An isoleucine on a strand of the diguanylate cyclase from Thalassotalea marina offers a hydrophobic foothold between a glutamine and an alanine, and a 93-residue minibinder is modelled around it. All structures and changes in binding described here come from computation, not experiment.

Target sequence: MTGLPNRKALFKRLEKQRADAITILYCDLDKFKAANDQHGHVIGDKLLKQFATNLQQKFGIENSYRLGGDEFIALYHLQFNENELITLRQELAMGLSEFKVGVSFGHHQLLPDETPDHGLHEADIMMYRDKTTREEQTIRAFPKKYRKVPREDST

Starting binder: DERRRNYDEAAERVRAVLNRYLDDVERGRTDGALDRLRRDLRDVANDFRELIGDDEWKVEFYDRRRGYRADIHFAYNERTGRVDLPYLRIERQ

This is the structural model for those sequences.
Amino acid sequence: MTGLPNRKALFKRLEKQRADAITILYCDLDKFKAANDQHGHVIGDKLLKQFATNLQQKFGIENSYRLGGDEFIALYHLQFNENELITLRQELAMGLSEFKVGVSFGHHQLLPDETPDHGLHEADIMMYRDKTTREEQTIRAFPKKYRKVPREDST
Amino acid sequence: DERRRNYDEAAERVRAVLNRYLDDVERGRTDGALDRLRRDLRDVANDFRELIGDDEWKVEFYDRRRGYRADIHFAYNERTGRVDLPYLRIERQ
Repeated sequence: MTGLPNRKALFKRLEKQRADAITILYCDLDKFKAANDQHGHVIGDKLLKQFATNLQQKFGIENSYRLGGDEFIALYHLQFNENELITLRQELAMGLSEFKVGVSFGHHQLLPDETPDHGLHEADIMMYRDKTTREEQTIRAFPKKYRKVPREDST
Repeated sequence: DERRRNYDEAAERVRAVLNRYLDDVERGRTDGALDRLRRDLRDVANDFRELIGDDEWKVEFYDRRRGYRADIHFAYNERTGRVDLPYLRIERQ
């Protein structure tokens, strides 16, 4: 459906990359089930395809994987600082927000002697913390209303 | 609707900045944390200056788990061409 390689392909890749400083990005789509329930599976499939496209555009198809459902993996070598991770979230969420679907992710740099399972688990824990933190927050931005008075009131 | 989307995008950038500040505070990294927060908020507001055409706008934030509330006001300064941060309140409830 998304055209991305699966879990088996991911594990084969991680076994080859044990000596490299490779980082796992574990991704999950926020409120994806709700989008399916509200808009149907056709829209849900389009959202999965859109996210897969965003992931491939950012990391390349050889570094992008789908584990099942709305869970995805990207692999990369360059580290992102915190500001770059903010930008990354916005890039990966492109085209999803009109259906109120967001992106949660966690990252973990795989150590040379670390099993792929353990590295994925660490990234998954970070992704789940990201998701739950954001679910416990409300935020809104909007124009500040001001009195209808002449312009000289604002200086 | 593009205007509302621009505000939603700005809000998400502000959320990320606020989360970094709250994480710093929780880890005891309080030295300079408020100054970094103010700087980062100004950076976000100025990045969004052209997308948010209103001269004055604000952000309201609540974190239920940590018990924090934030209120943030931005104001465009025509003389400097920059967005100022005339009001920032972030407090534990």

That isoleucine, Ile139, meets Ala11, Val14 and Arg15 of the binder's first helix and Val59 and Phe61 of its first strand. The binder's strand and the loop after it pair with the target backbone from Glu136 to Lys144, while the first helix also reaches Glu82 and Ile86 on a target helix. Each variant is compared with the baseline, the best design so far.

If Glu12Pro and Glu60Thr are introduced, binding is predicted to weaken sharply. In the baseline, helical Glu12 only grazes the target, whereas Glu60, on the strand, forms a salt bridge with target Arg140 and rests against Phe142. The variant cannot be placed reliably. Proline may disrupt the helix, but its effect cannot be separated from threonine's.

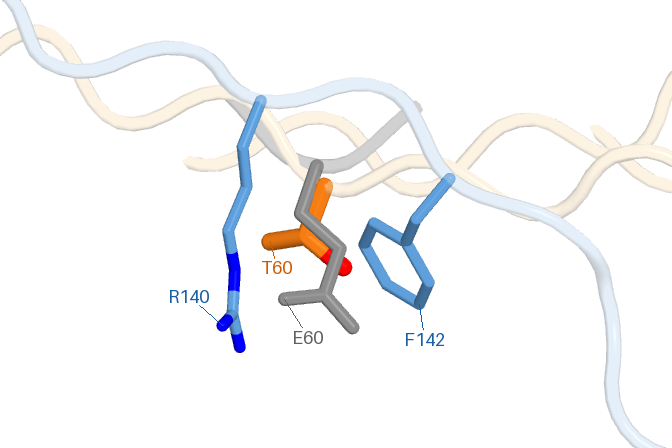
Glu60Thr beside target Arg140 and Phe142, with the old side chain gray, the new one orange and target residues blue. Dashes in these pictures mark polar contacts in a single prediction; only those that persist from model to model count as bonds in the text.

Between the baseline and the variant with Glu56Leu, Lys58Arg, Glu60Lys and Phe61Tyr, the better predicted binder is the baseline, by far. All four positions belong to the pairing strand, and no dependable complex emerges. Lys60 would face target Arg140 with a like charge, one plausible liability.

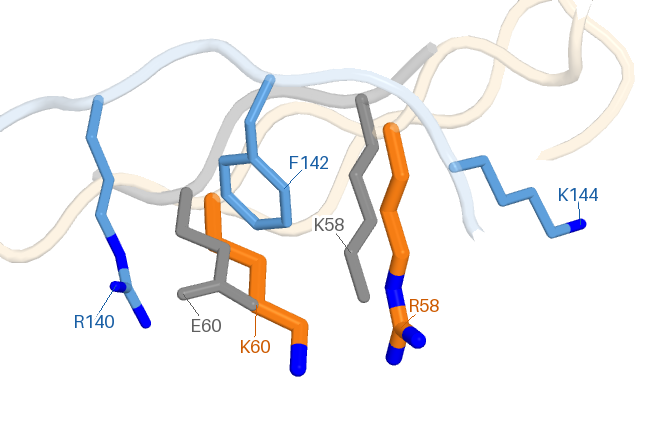
Glu60Lys and Lys58Arg near target Arg140, Phe142 and Lys144.

For the Glu60Gln variant, we would expect binding on par with the baseline's. Glutamine keeps the backbone pairing with target Arg140, replaces the salt bridge with a hydrogen bond and adds contact with target Tyr128. A negative charge here thus seems dispensable, though the substitution is not kept.

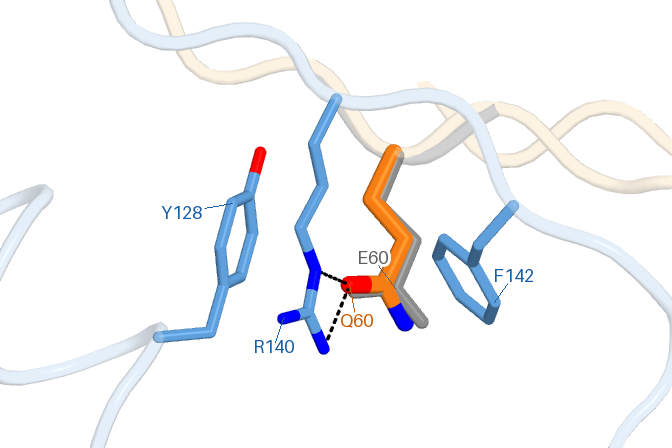
Glu60Gln with target Tyr128, Arg140 and Phe142.

It would seem that Arg64Asp leaves predicted affinity about where it was. This loop position gives up its packing and salt bridge with target Glu136 but retains their backbone hydrogen bond, which may matter more. The baseline stands.

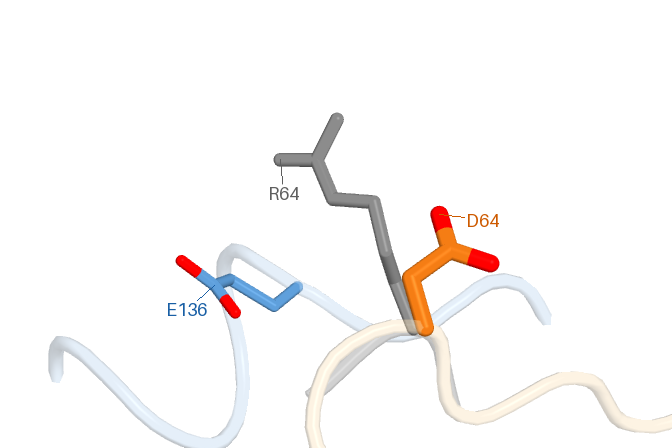
Arg64Asp next to target Glu136.

After Glu12Arg and Glu60Met, the binder is expected to show a large loss in affinity. Methionine cannot form a salt bridge with target Arg140, and Arg12 would bring positive charge near target Arg134. Since glutamine is tolerated at position 60, the missing bridge alone is an unlikely cause, but there is no trustworthy structure to consult.

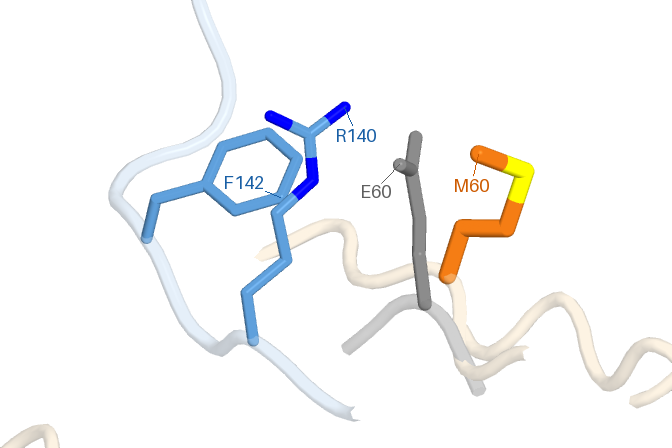
Glu60Met beside target Arg140 and Phe142.

Following Thr30Val, Trp57Tyr, Lys58Tyr and Glu60Asp, the binder is predicted to bind about as strongly as before. Loop position 30 makes no lasting contact either way. On the strand, Tyr57 loosens the packing against target Ala141, Tyr58 leans on Lys144 and Arg147 instead of Phe142, and Asp60 exchanges the Arg140 salt bridge for contact with Tyr128. Backbone pairing survives, perhaps explaining the tolerance. None of these substitutions is retained.

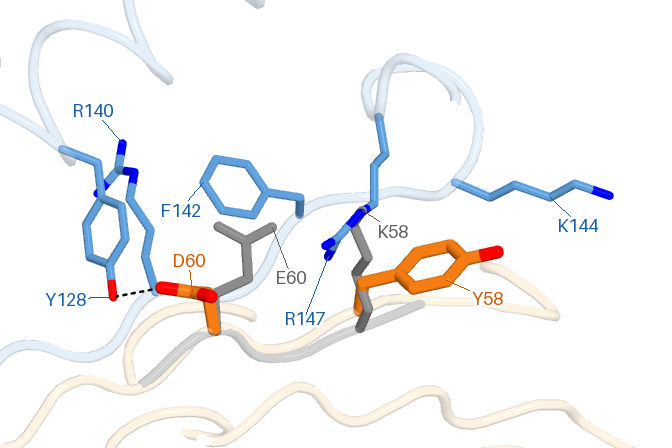
Lys58Tyr and Glu60Asp among target Tyr128, Arg140, Phe142, Lys144 and Arg147.

If Ala16Asp, Arg20Leu, Arg36Gln and Lys58Gly are introduced, predicted binding improves greatly. On the first helix, Asp16 keeps alanine's contact with target Ile86 and adds salt bridges to Arg89 and Arg134. Leu20 forfeits a salt bridge with target Glu82 but lies against both Glu82 and Ile86. Gln36, on the second helix, has no stable contact, and Gly58 keeps only the backbone bond to target Phe142. The binder's Glu60 also loses its salt bridge. Better charge matching and nonpolar packing along the helix plausibly outweigh the losses, although no substitution is tested alone. This variant becomes the baseline.

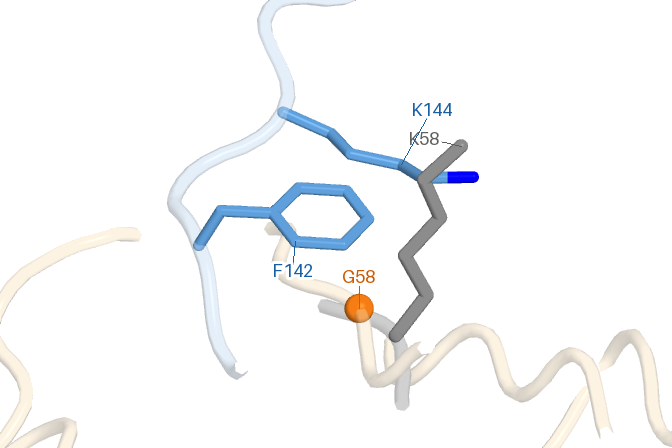
Lys58Gly near target Phe142 and Lys144.

Of the new baseline and its Glu56Pro variant, the baseline is modelled as much the better binder. Proline preserves a backbone hydrogen bond with target Lys144 but loses glutamate's packing there, and binder Asp54 parts from target Pro143. The rigid ring may distort this end of the strand.

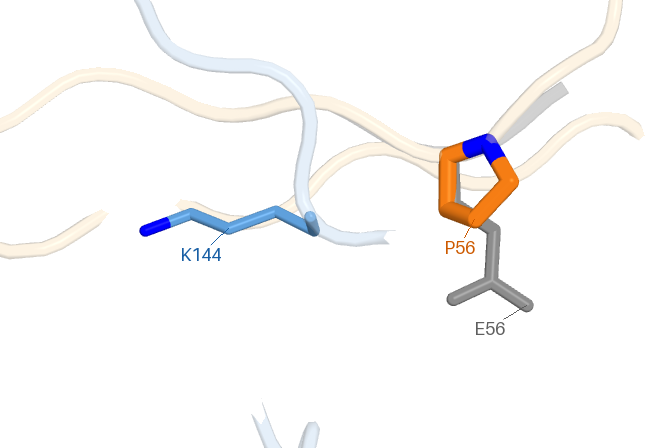
Glu56Pro beside target Lys144.

For the variant with Glu12Asp and Arg15Lys, we would expect far weaker binding. In this baseline Glu12 forms a salt bridge with target Arg134, which the shorter aspartate fails to make. Lys15 still lies against target Ile139 but lacks arginine's hydrogen bond to Gln137. Both charges are conserved, so reach and geometry appear to matter.

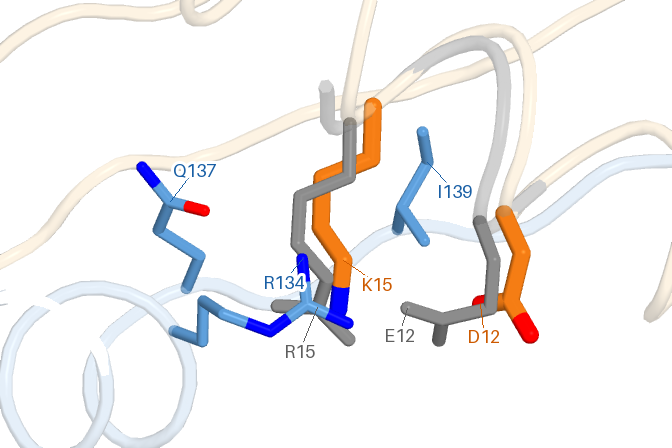
Arg15Lys and Glu12Asp with target Arg134, Gln137 and Ile139.

Arg15Tyr, it would seem, leaves computed affinity much lower. Like arginine, tyrosine hydrogen-bonds to target Gln137 and covers Ile139, so the local contacts explain little. The cost may be indirect, as binder Glu12 and Arg64 lose their salt bridges to target Arg134 and Glu136, respectively.

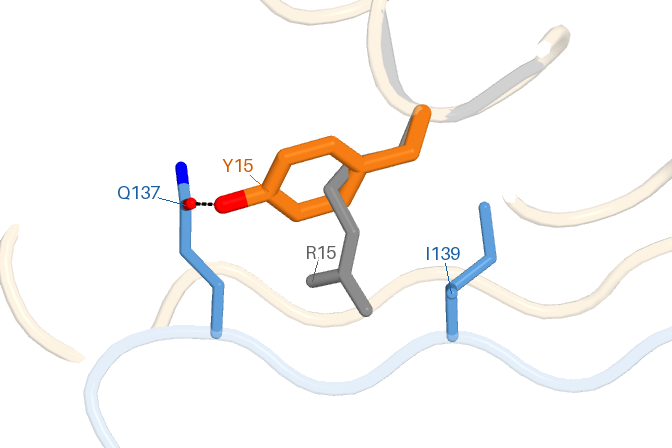
Arg15Tyr against target Gln137 and Ile139.

After Asp24Leu and Phe48Tyr, the binder shows a predicted gain in affinity. Position 24, on the first helix, has no persistent contact before or after. On the second helix, Tyr48 hydrogen-bonds to target Gln90, where phenylalanine had no regular partner. Binder Arg13 gains a hydrogen bond to the backbone of target Ile86, and Val17 and Leu20 settle against target Ile86 and Leu85, while binder Asp16 releases Ile86 and Arg134. The added hydroxyl is an attractive but unproven explanation, and both substitutions pass into the baseline.

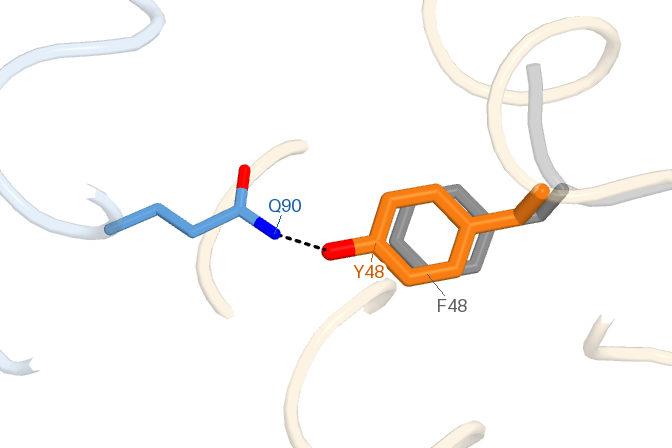
Phe48Tyr near target Gln90.

Following Arg13Ile, Phe61Gln, Tyr62Phe and Arg65Glu, the binder is expected to bind far more weakly. Its position on the target becomes uncertain, so only the old contacts offer clues. Isoleucine cannot reproduce the hydrogen bonds from Arg13 to target Ile86 and Gln90, Gln61 removes an aromatic ring from target Ile139, and Glu65 would put an acid beside target Glu136.

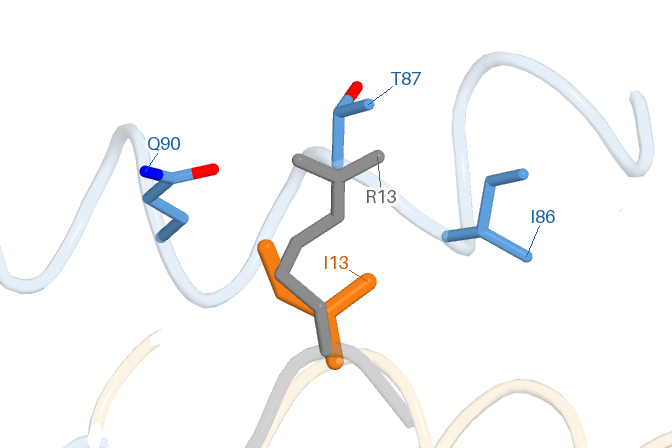
Arg13Ile with target Ile86, Thr87 and Gln90.

If Arg13Tyr, Tyr48Phe, Glu56Asp and Arg64Leu are introduced, modelled binding weakens severely, again without a credible complex. The variant removes both side chains that hydrogen-bond from positions 13 and 48 to target Gln90, and alters those meeting target Lys144 and Glu136. A poorer hold on the target helix is a reasonable inference.

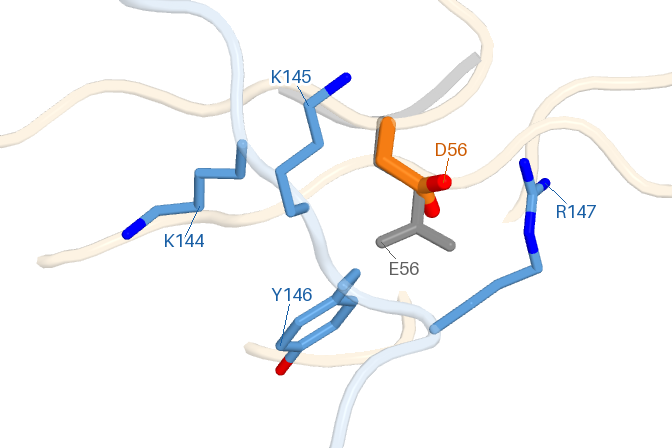
Glu56Asp near target Lys144, Lys145, Tyr146 and Arg147.

Of the baseline and the Val17Ala variant, the better predicted binder is the variant, which is carried forward. Valine on the first helix packs against target Ile86, whereas alanine merely brushes it. Binder Asp40 gains contact with target Glu82, while Arg13 and Leu20 withdraw from target Gln90 and Ile86. The smaller side chain may let the helices seat differently, but the contacts do not clearly account for the gain.

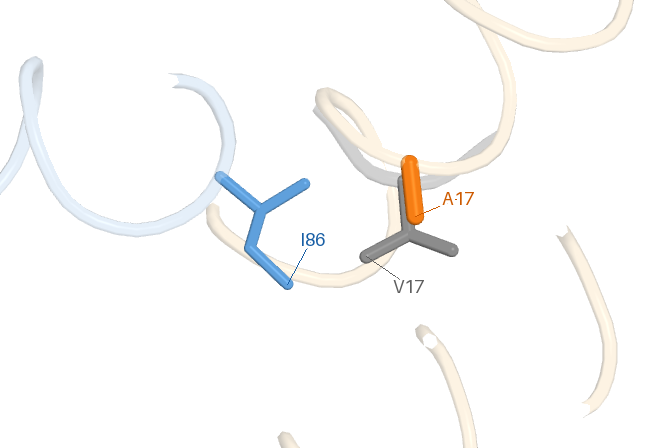
Val17Ala beside target Ile86.

For the Arg13Asn variant, we would expect binding much weaker than the baseline's. Arginine hydrogen-bonds to the backbone of target Ile86, while asparagine scarcely reaches that residue or Gln90. This lone substitution suggests that the position needs a long hydrogen-bond donor.

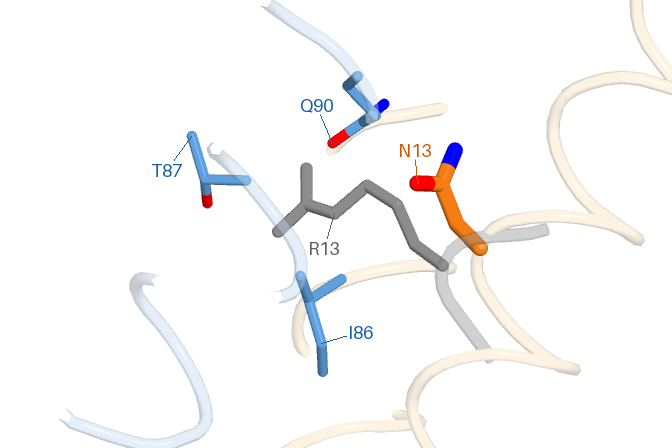
Arg13Asn with target Ile86, Thr87 and Gln90.

It would seem that Ala11Phe and Leu20Tyr leave predicted affinity far lower. In the baseline, Ala11 sits against target Ile139, and Leu20 against Glu82 and Leu85. Aromatic rings may crowd either site, though no reliable model of the complex is available to show it.

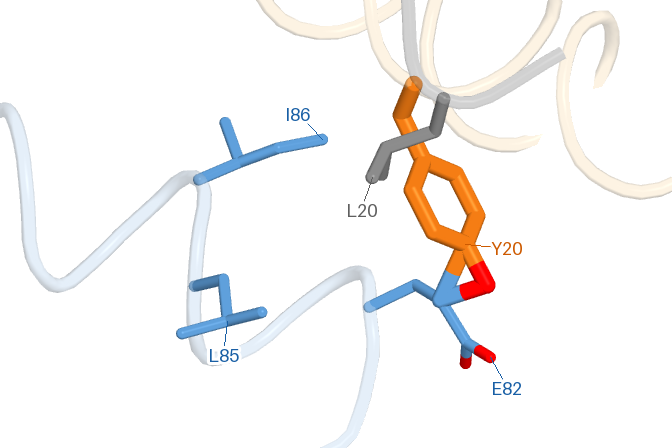
Leu20Tyr near target Glu82, Leu85 and Ile86.

The best design overall carries Ala16Asp, Val17Ala, Arg20Leu, Asp24Leu, Arg36Gln, Phe48Tyr and Lys58Gly. Its interface is modelled with confidence, and it is predicted to bind far better than the starting binder.

Final binder: DERRRNYDEAAERVRDALNLYLDLVERGRTDGALDQLRRDLRDVANDYRELIGDDEWGVEFYDRRRGYRADIHFAYNERTGRVDLPYLRIERQ

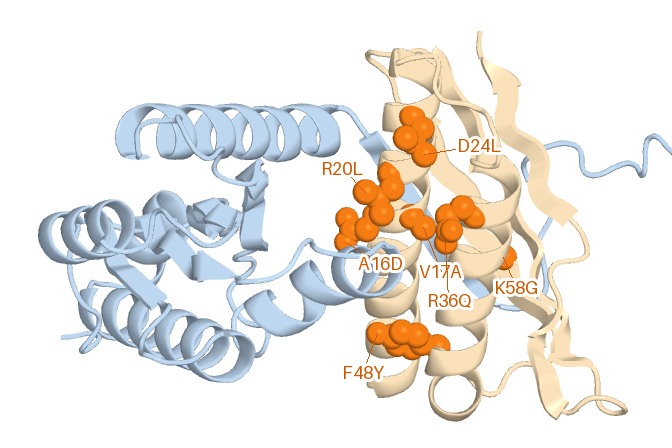
The whole final complex, with the target pale blue, the binder pale orange and side chains that differ from the start as orange spheres.

The predictions favor a binder that pairs a strand with target residues 136 to 144 and surrounds Ile139 with nonpolar side chains, here Ala11, Val14, Val59 and Phe61. They favor long arginines at binder positions 13 and 15, reaching the target's Ile86 backbone and Gln137, and a small residue at 17. On evidence from combined substitutions, they also favor glutamate at 12, aspartate at 16 facing target Arg89, leucine at 20 against Glu82 and Leu85, and tyrosine at 48 for Gln90. Binder positions 58, 60 and 64 accept some side-chain changes where backbone pairing persists. Best avoided are proline at 56, asparagine at 13 and tyrosine at 15 and, less certainly, proline in the first helix and aromatic bulk at 11 or 20.